A binding site made mostly of β-strands poses a problem of fit. The one considered here, on coenzyme PQQ synthesis protein D (PqqD), mixes leucine, valine, methionine and tyrosine with polar and acidic side chains. A binder has to cover the greasy surface while compensating any polar group that it cuts off from water.

Target sequence: MSTEFITDEVLIMQSEGFLVSDMDGEKVMLSIDNGKYYNLGRIGGRIWELASTPITVGGMVERLVEEYDIEPDACEQQVQRFLRQLADEGLVQVKKA

Starting nanobody (VHH): QVQLQESGGGLVQAGGSLRLSCVASGRISSRSIFVWFRQAPGKERKFVAAIIGGSTAYAESVKGRFTISRDNAKNTVHLQMNSLKPEDTAVYYCHSYDFGSKRSYWGKGTQVTVSS

Every statement about binding here rests on a predicted interface, with structures and outcomes alike computed rather than measured. Residues are numbered sequentially along each chain, not by an antibody scheme.

In the starting model, binder Arg31 in CDR1 lay against target Met23 and formed salt bridges with Asp24 and Glu26. Target Tyr37 was surrounded by binder Ile33 of CDR1 and His95, Tyr97 and Phe99 of CDR3. Binder Ile52 and Ala57 of CDR2 covered target Leu19, and framework Phe47 rested on target Ile32. Each mutant was made from the best design so far, called the parent, and compared with it.

## Mutant 1: S30N+R31S+F99Y

Computed binding went down sharply with S30N+R31S+F99Y. The mutant could not be placed reliably on the target, so only the old contacts offer clues. Serine at binder position 31 could not have reproduced the arginine's salt bridges, and tyrosine added a hydroxyl where Phe99 had met target Met23, Val28 and Tyr37. Binder Ser30 had only grazed the target, but the three effects could not be separated.

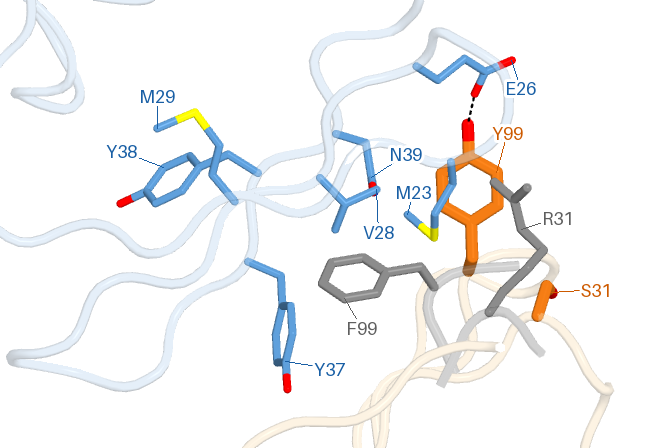
F99Y and R31S, with old side chains in gray, new ones in orange, and target residues including Met23, Glu26, Val28 and Tyr37 in blue. The close-ups each come from a single predicted structure, whose polar contacts are dashed; the discussion ignores those that don't recur across predictions.

## Mutant 2: S30T+A50G+I52V

S30T+A50G+I52V was predicted to be deleterious. Binder Val52 still lay on target Leu19 and Ser21 but, one carbon shorter than isoleucine, no longer reached Met23. Binder Thr30 and Gly50 lost faint contacts with target Met23 and Leu30, respectively, and binder Arg31 lost its salt bridge to Glu26. New packing elsewhere on target Leu30 and Tyr37 apparently did not make up for these losses.

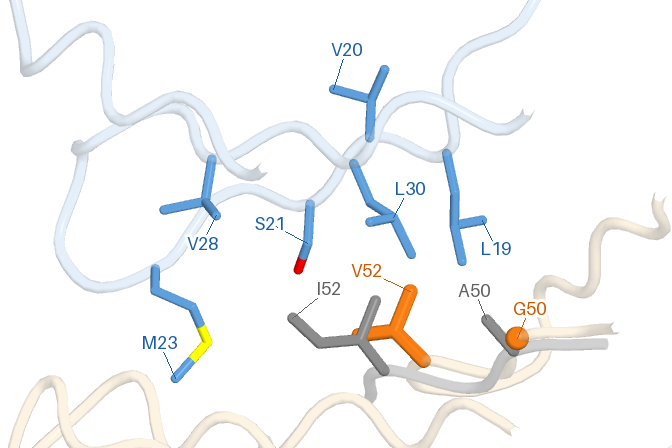
I52V and A50G beside target Leu19, Ser21, Met23 and Leu30.

## Mutant 3: S55R

The single mutation S55R was predicted to be neutral and was not kept. Binder Ser55 had brushed target Leu19 and Val20, whereas arginine formed a hydrogen bond to the Val20 backbone. Binder Phe47 also picked up target Leu30. The cost of ordering and desolvating a long, charged side chain may have offset these gains.

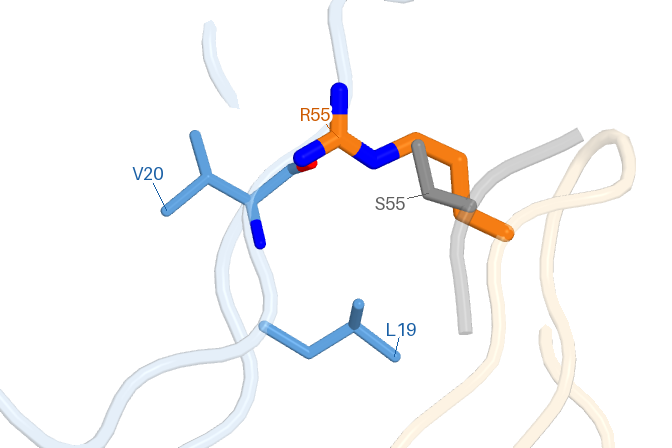
S55R next to target Leu19 and Val20.

## Mutant 4: S32V+A50L+F99R

S32V+A50L+F99R was computed to be strongly unfavorable, and no dependable model of the complex emerged. Arginine brought a charge to the largely nonpolar spot that binder Phe99 had occupied. The other two mutations enlarged small binder residues that had only skimmed the target, so crowding was also a possible cause.

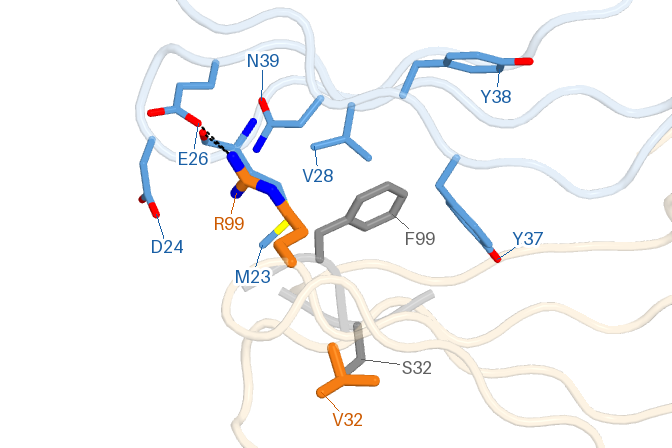
F99R and S32V with target Met23, Asp24, Val28 and Tyr37.

## Mutant 5: R31K+S55F+H95E

With R31K+S55F+H95E, computed binding went down. Binder Lys31 kept the contact with target Met23 and the salt bridge to Asp24, but not the bridge to Glu26, perhaps because an ammonium group spans partners less easily than a broad guanidinium. Binder Phe55 hardly reached target Leu19. Binder Glu95 preserved the hydrogen bond to target Tyr37 and also packed against it, though a charge there may have been costly to bury. No single mutation could be blamed.

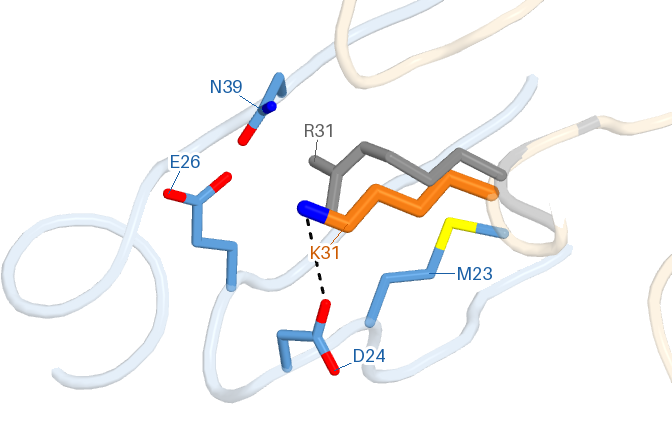
R31K near target Met23, Asp24, Glu26 and Asn39.

## Mutant 6: A50W+Y97E+F99M

The prediction for A50W+Y97E+F99M was severely deleterious, with no trustworthy binding geometry. Binder Tyr97 and Phe99 had both leaned on target Tyr37, and both rings were removed, one in favor of a carboxylate. Tryptophan may also have been too large for the space that binder Ala50 occupied near target Leu19 and Leu30.

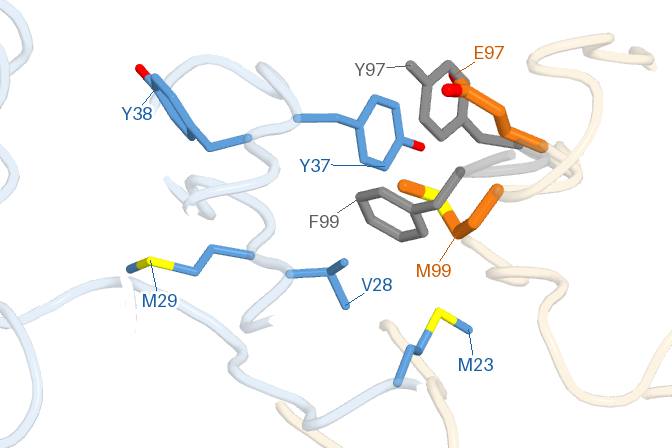
F99M and Y97E laid onto the parent's pose, with target Met23, Val28 and Tyr37.

## Mutant 7: I33D+A57K+Y97F

Computed binding fell steeply for I33D+A57K+Y97F, and its placement on the target was uncertain. In the parent, binder Ile33 had covered target Leu30 and Tyr37, and binder Ala57 had touched target Leu19 and Ile32. Putting charges into both hydrophobic contacts seems a likelier cause than removing the hydroxyl of binder Tyr97, although none was tested alone.

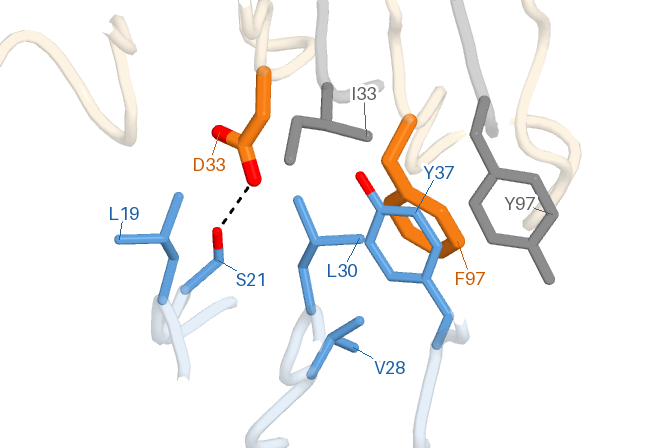
I33D and Y97F with target Val28, Leu30 and Tyr37.

## Mutant 8: V35W

On its own, V35W was computed to be highly unfavorable. Binder Val35 had sat just within reach of target Leu30 and Tyr37, and the mutant gave no reliable complex. The indole probably needed more room than was available: a light contact does not imply an empty cavity.

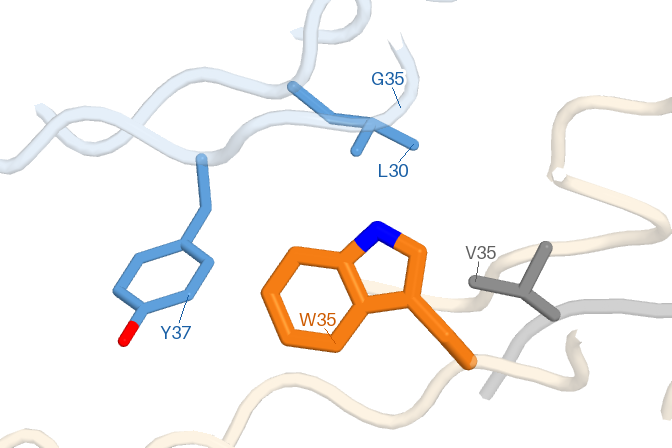
V35W beside target Leu30, Gly35 and Tyr37.

## Mutant 9: I51F

I51F sent computed binding far down. Binder Ile51 had made no consistent contact with the target and the mutant could not be positioned with confidence, so contacts did not explain the result. This residue usually points into the nanobody core, where a larger ring might have displaced neighboring Ile52.

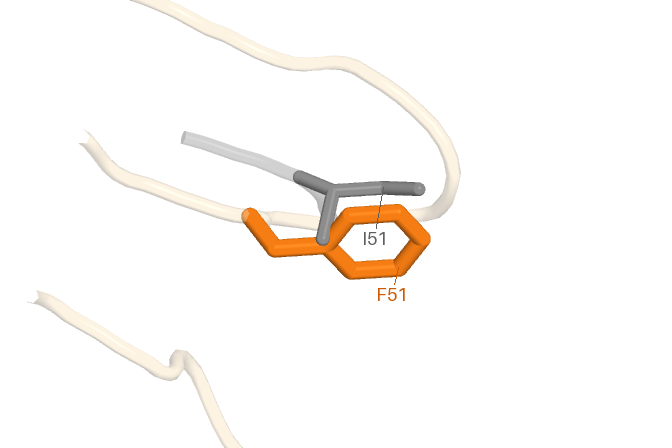
I51F in the binder, with no target residue close enough to be drawn.

## Mutant 10: A50K+S55A+Y97F

A50K+S55A+Y97F was predicted to be strongly deleterious and left the complex unresolved. Lysine put a long, charged chain where binder Ala50 had faced target Leu19 and Leu30, while the other mutations each removed a hydroxyl. The lysine is the natural suspect, but position 50 was only ever changed together with other positions.

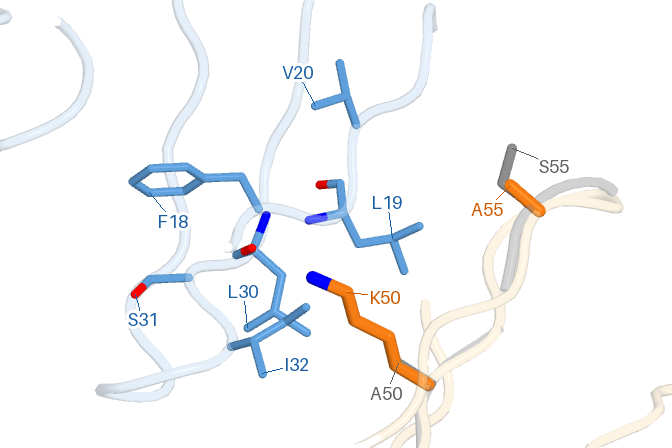
A50K and S55A laid onto the parent's pose, near target Leu19, Val20, Leu30 and Ile32.

## Mutant 11: R31N+Y97A+G100P

A large drop in computed binding followed R31N+Y97A+G100P, with no credible pose to inspect. Asparagine lacked the reach and charge of binder Arg31, and alanine removed the ring that binder Tyr97 had set against target Tyr37. Binder Gly100 had no lasting target contact, but proline could have reshaped CDR3.

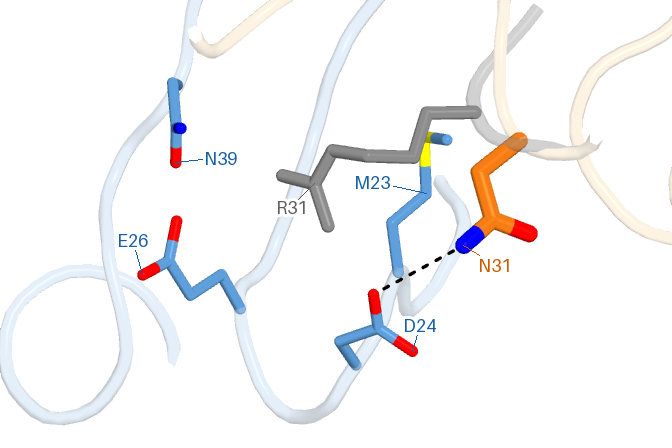
R31N with target Met23, Asp24, Glu26 and Asn39.

## Mutant 12: F99L

F99L was computed to be very unfavorable. Binder Phe99 had fitted among target Met23, Val28 and Tyr37, and with leucine the bound arrangement became uncertain. Because leucine is also hydrophobic, the result suggests that the size and flat shape of the ring mattered.

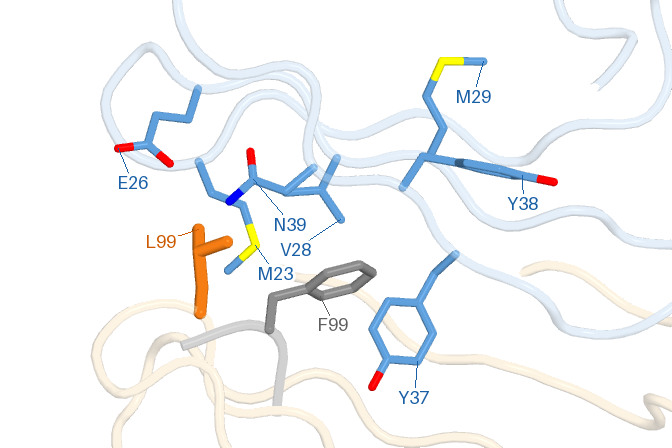
F99L among target Met23, Val28, Met29 and Tyr37.

## Mutant 13: F99V

Computed binding also went down with F99V, though less than with leucine. Binder Val99 kept target Met23 and Val28 but lost Tyr37, again pointing to a need for the ring's reach. Elsewhere, binder Ile33 left target Leu30 and binder Ala57 left target Ile32, while binder Phe37, Phe47 and His95 gained packing. The contacts did not reveal why valine fared better than leucine.

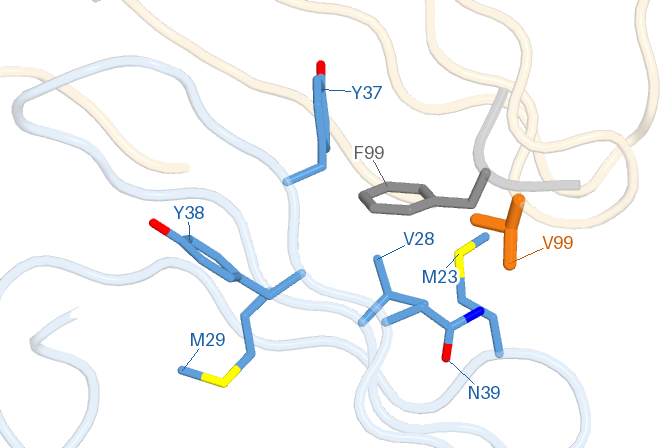
F99V with target Met23, Val28, Tyr37 and Tyr38.

## Mutant 14: R31W

R31W was predicted to be beneficial, and this mutant became the parent. Binder Trp31 gave up the arginine's salt bridges but packed against the same target residues, Met23, Asp24 and Glu26, and extended to Val28. Binder Phe99 meanwhile exchanged target Met23 for Met29. Exposed salt bridges often contribute little because water competes for the charges, so a broad indole covering this surface may have been worth more.

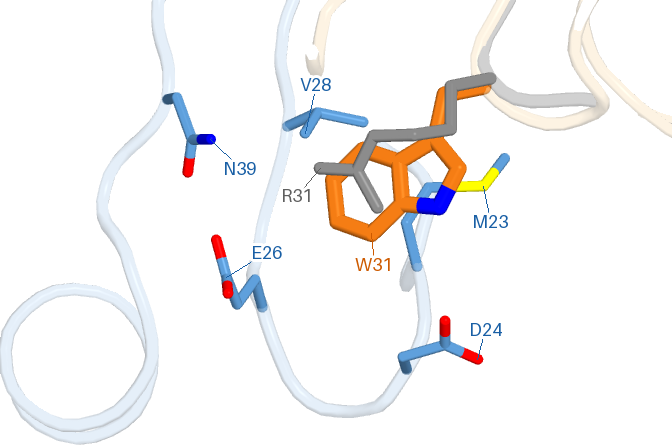
R31W beside target Met23, Asp24, Glu26 and Val28.

## Mutant 15: S55N+G100R+K102G

Adding S55N+G100R+K102G made computed binding go up, and all three mutations joined R31W in the parent. Binder Asn55 formed a hydrogen bond to target Ser21, replacing the serine's glancing contacts. Binder Arg100 came only fleetingly near target Asp24, and position 102 had no stable target contact before or after. The hydrogen bond is the most visible explanation, but moving a positive charge and a glycine within CDR3 could also have contributed.

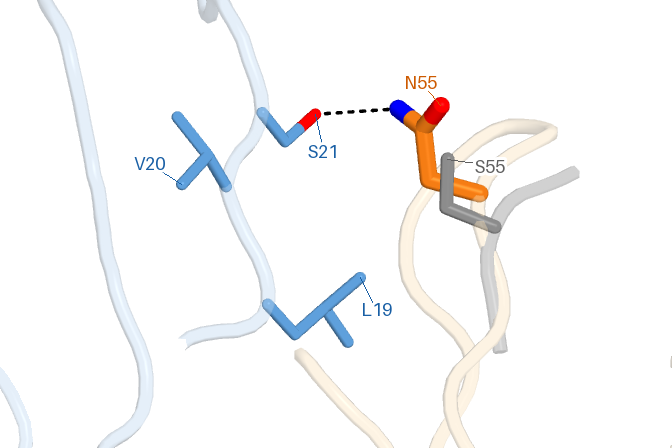
S55N next to target Leu19, Val20 and Ser21.

## Mutant 16: F99V

In the new parent, F99V was computed to be strongly unfavorable. Binder Phe99 had by now been touching target Val28, Met29, Tyr37 and Tyr38, whereas valine reached only Met23 and Val28. Binder Trp31 also lost target Glu26 and Val28, and binder Ile33 lost target Leu30, despite gains by binder Val35 and Phe37. The penalty was larger than in the earlier background, suggesting that Phe99 helped to hold Trp31 against the target.

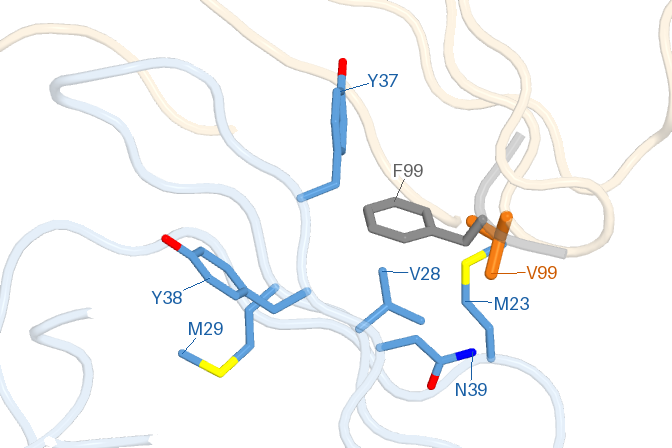
F99V near target Val28, Met29, Tyr37 and Tyr38.

## Mutant 17: S30H+N55K+Y97G

S30H+N55K+Y97G was predicted to be highly deleterious. Binder Gly97 kept only a trace of the contact with target Tyr37. Binder Lys55 traded the hydrogen bond to target Ser21 for one to the Val20 backbone and lay along Leu19, while binder His30 merely grazed target Met23 and Asp24. Binder Trp31, Ile33 and Ile52 each lost a hydrophobic contact as Phe47 and Ala50 gained others. The nanobody may have shifted without the Tyr97 ring, though that mutation was not isolated.

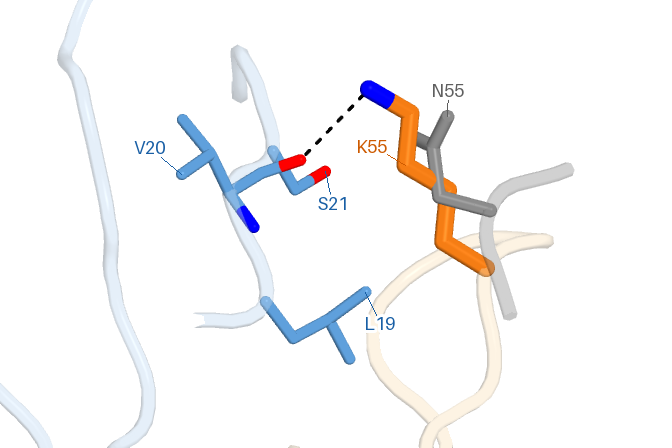
N55K with target Leu19, Val20 and Ser21.

## The resulting design

The best design was mutant 15, carrying R31W+S55N+G100R+K102G. Its computed binding was far above that of the starting nanobody, and its interface was predicted with moderate confidence.

Final sequence: QVQLQESGGGLVQAGGSLRLSCVASGRISSWSIFVWFRQAPGKERKFVAAIIGGNTAYAESVKGRFTISRDNAKNTVHLQMNSLKPEDTAVYYCHSYDFRSGRSYWGKGTQVTVSS

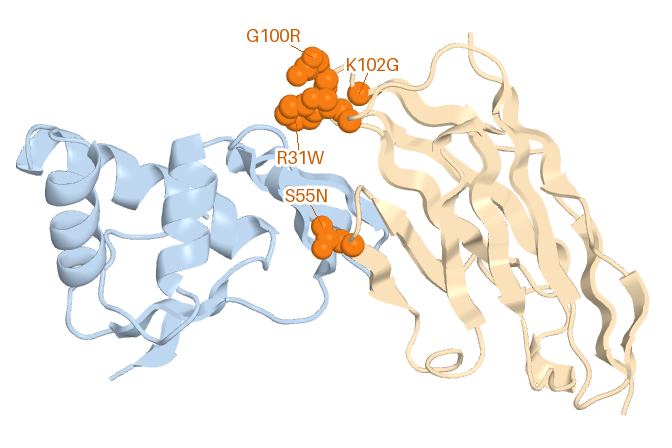
The whole final complex, with the target in pale blue, the binder in pale orange and the side chains that differ from the start as orange spheres.

## What this target wants

The predictions favored broad aromatic and aliphatic coverage of the target's strands. The clearest evidence was for tryptophan at binder position 31, over target Met23, Asp24, Glu26 and Val28, and for phenylalanine at binder position 99, against target Val28, Met29, Tyr37 and Tyr38. Binder Ile33, His95 and Tyr97 completed the surroundings of target Tyr37, while binder Phe47, Ile52 and Ala57 covered the patch formed by target Leu19, Leu30 and Ile32. Support for these residues came only from contacts and combined mutations. At binder position 55, an asparagine bonded to target Ser21 was part of a favorable combination, although an added hydrogen bond from arginine was neutral.

The predictions argued against smaller aliphatic residues at binder position 99, tryptophan at 35 and phenylalanine at 51. Less directly, they disfavored removing the ring at 97, shortening Ile52, replacing Ala50 and placing charges against the target's hydrophobic patches.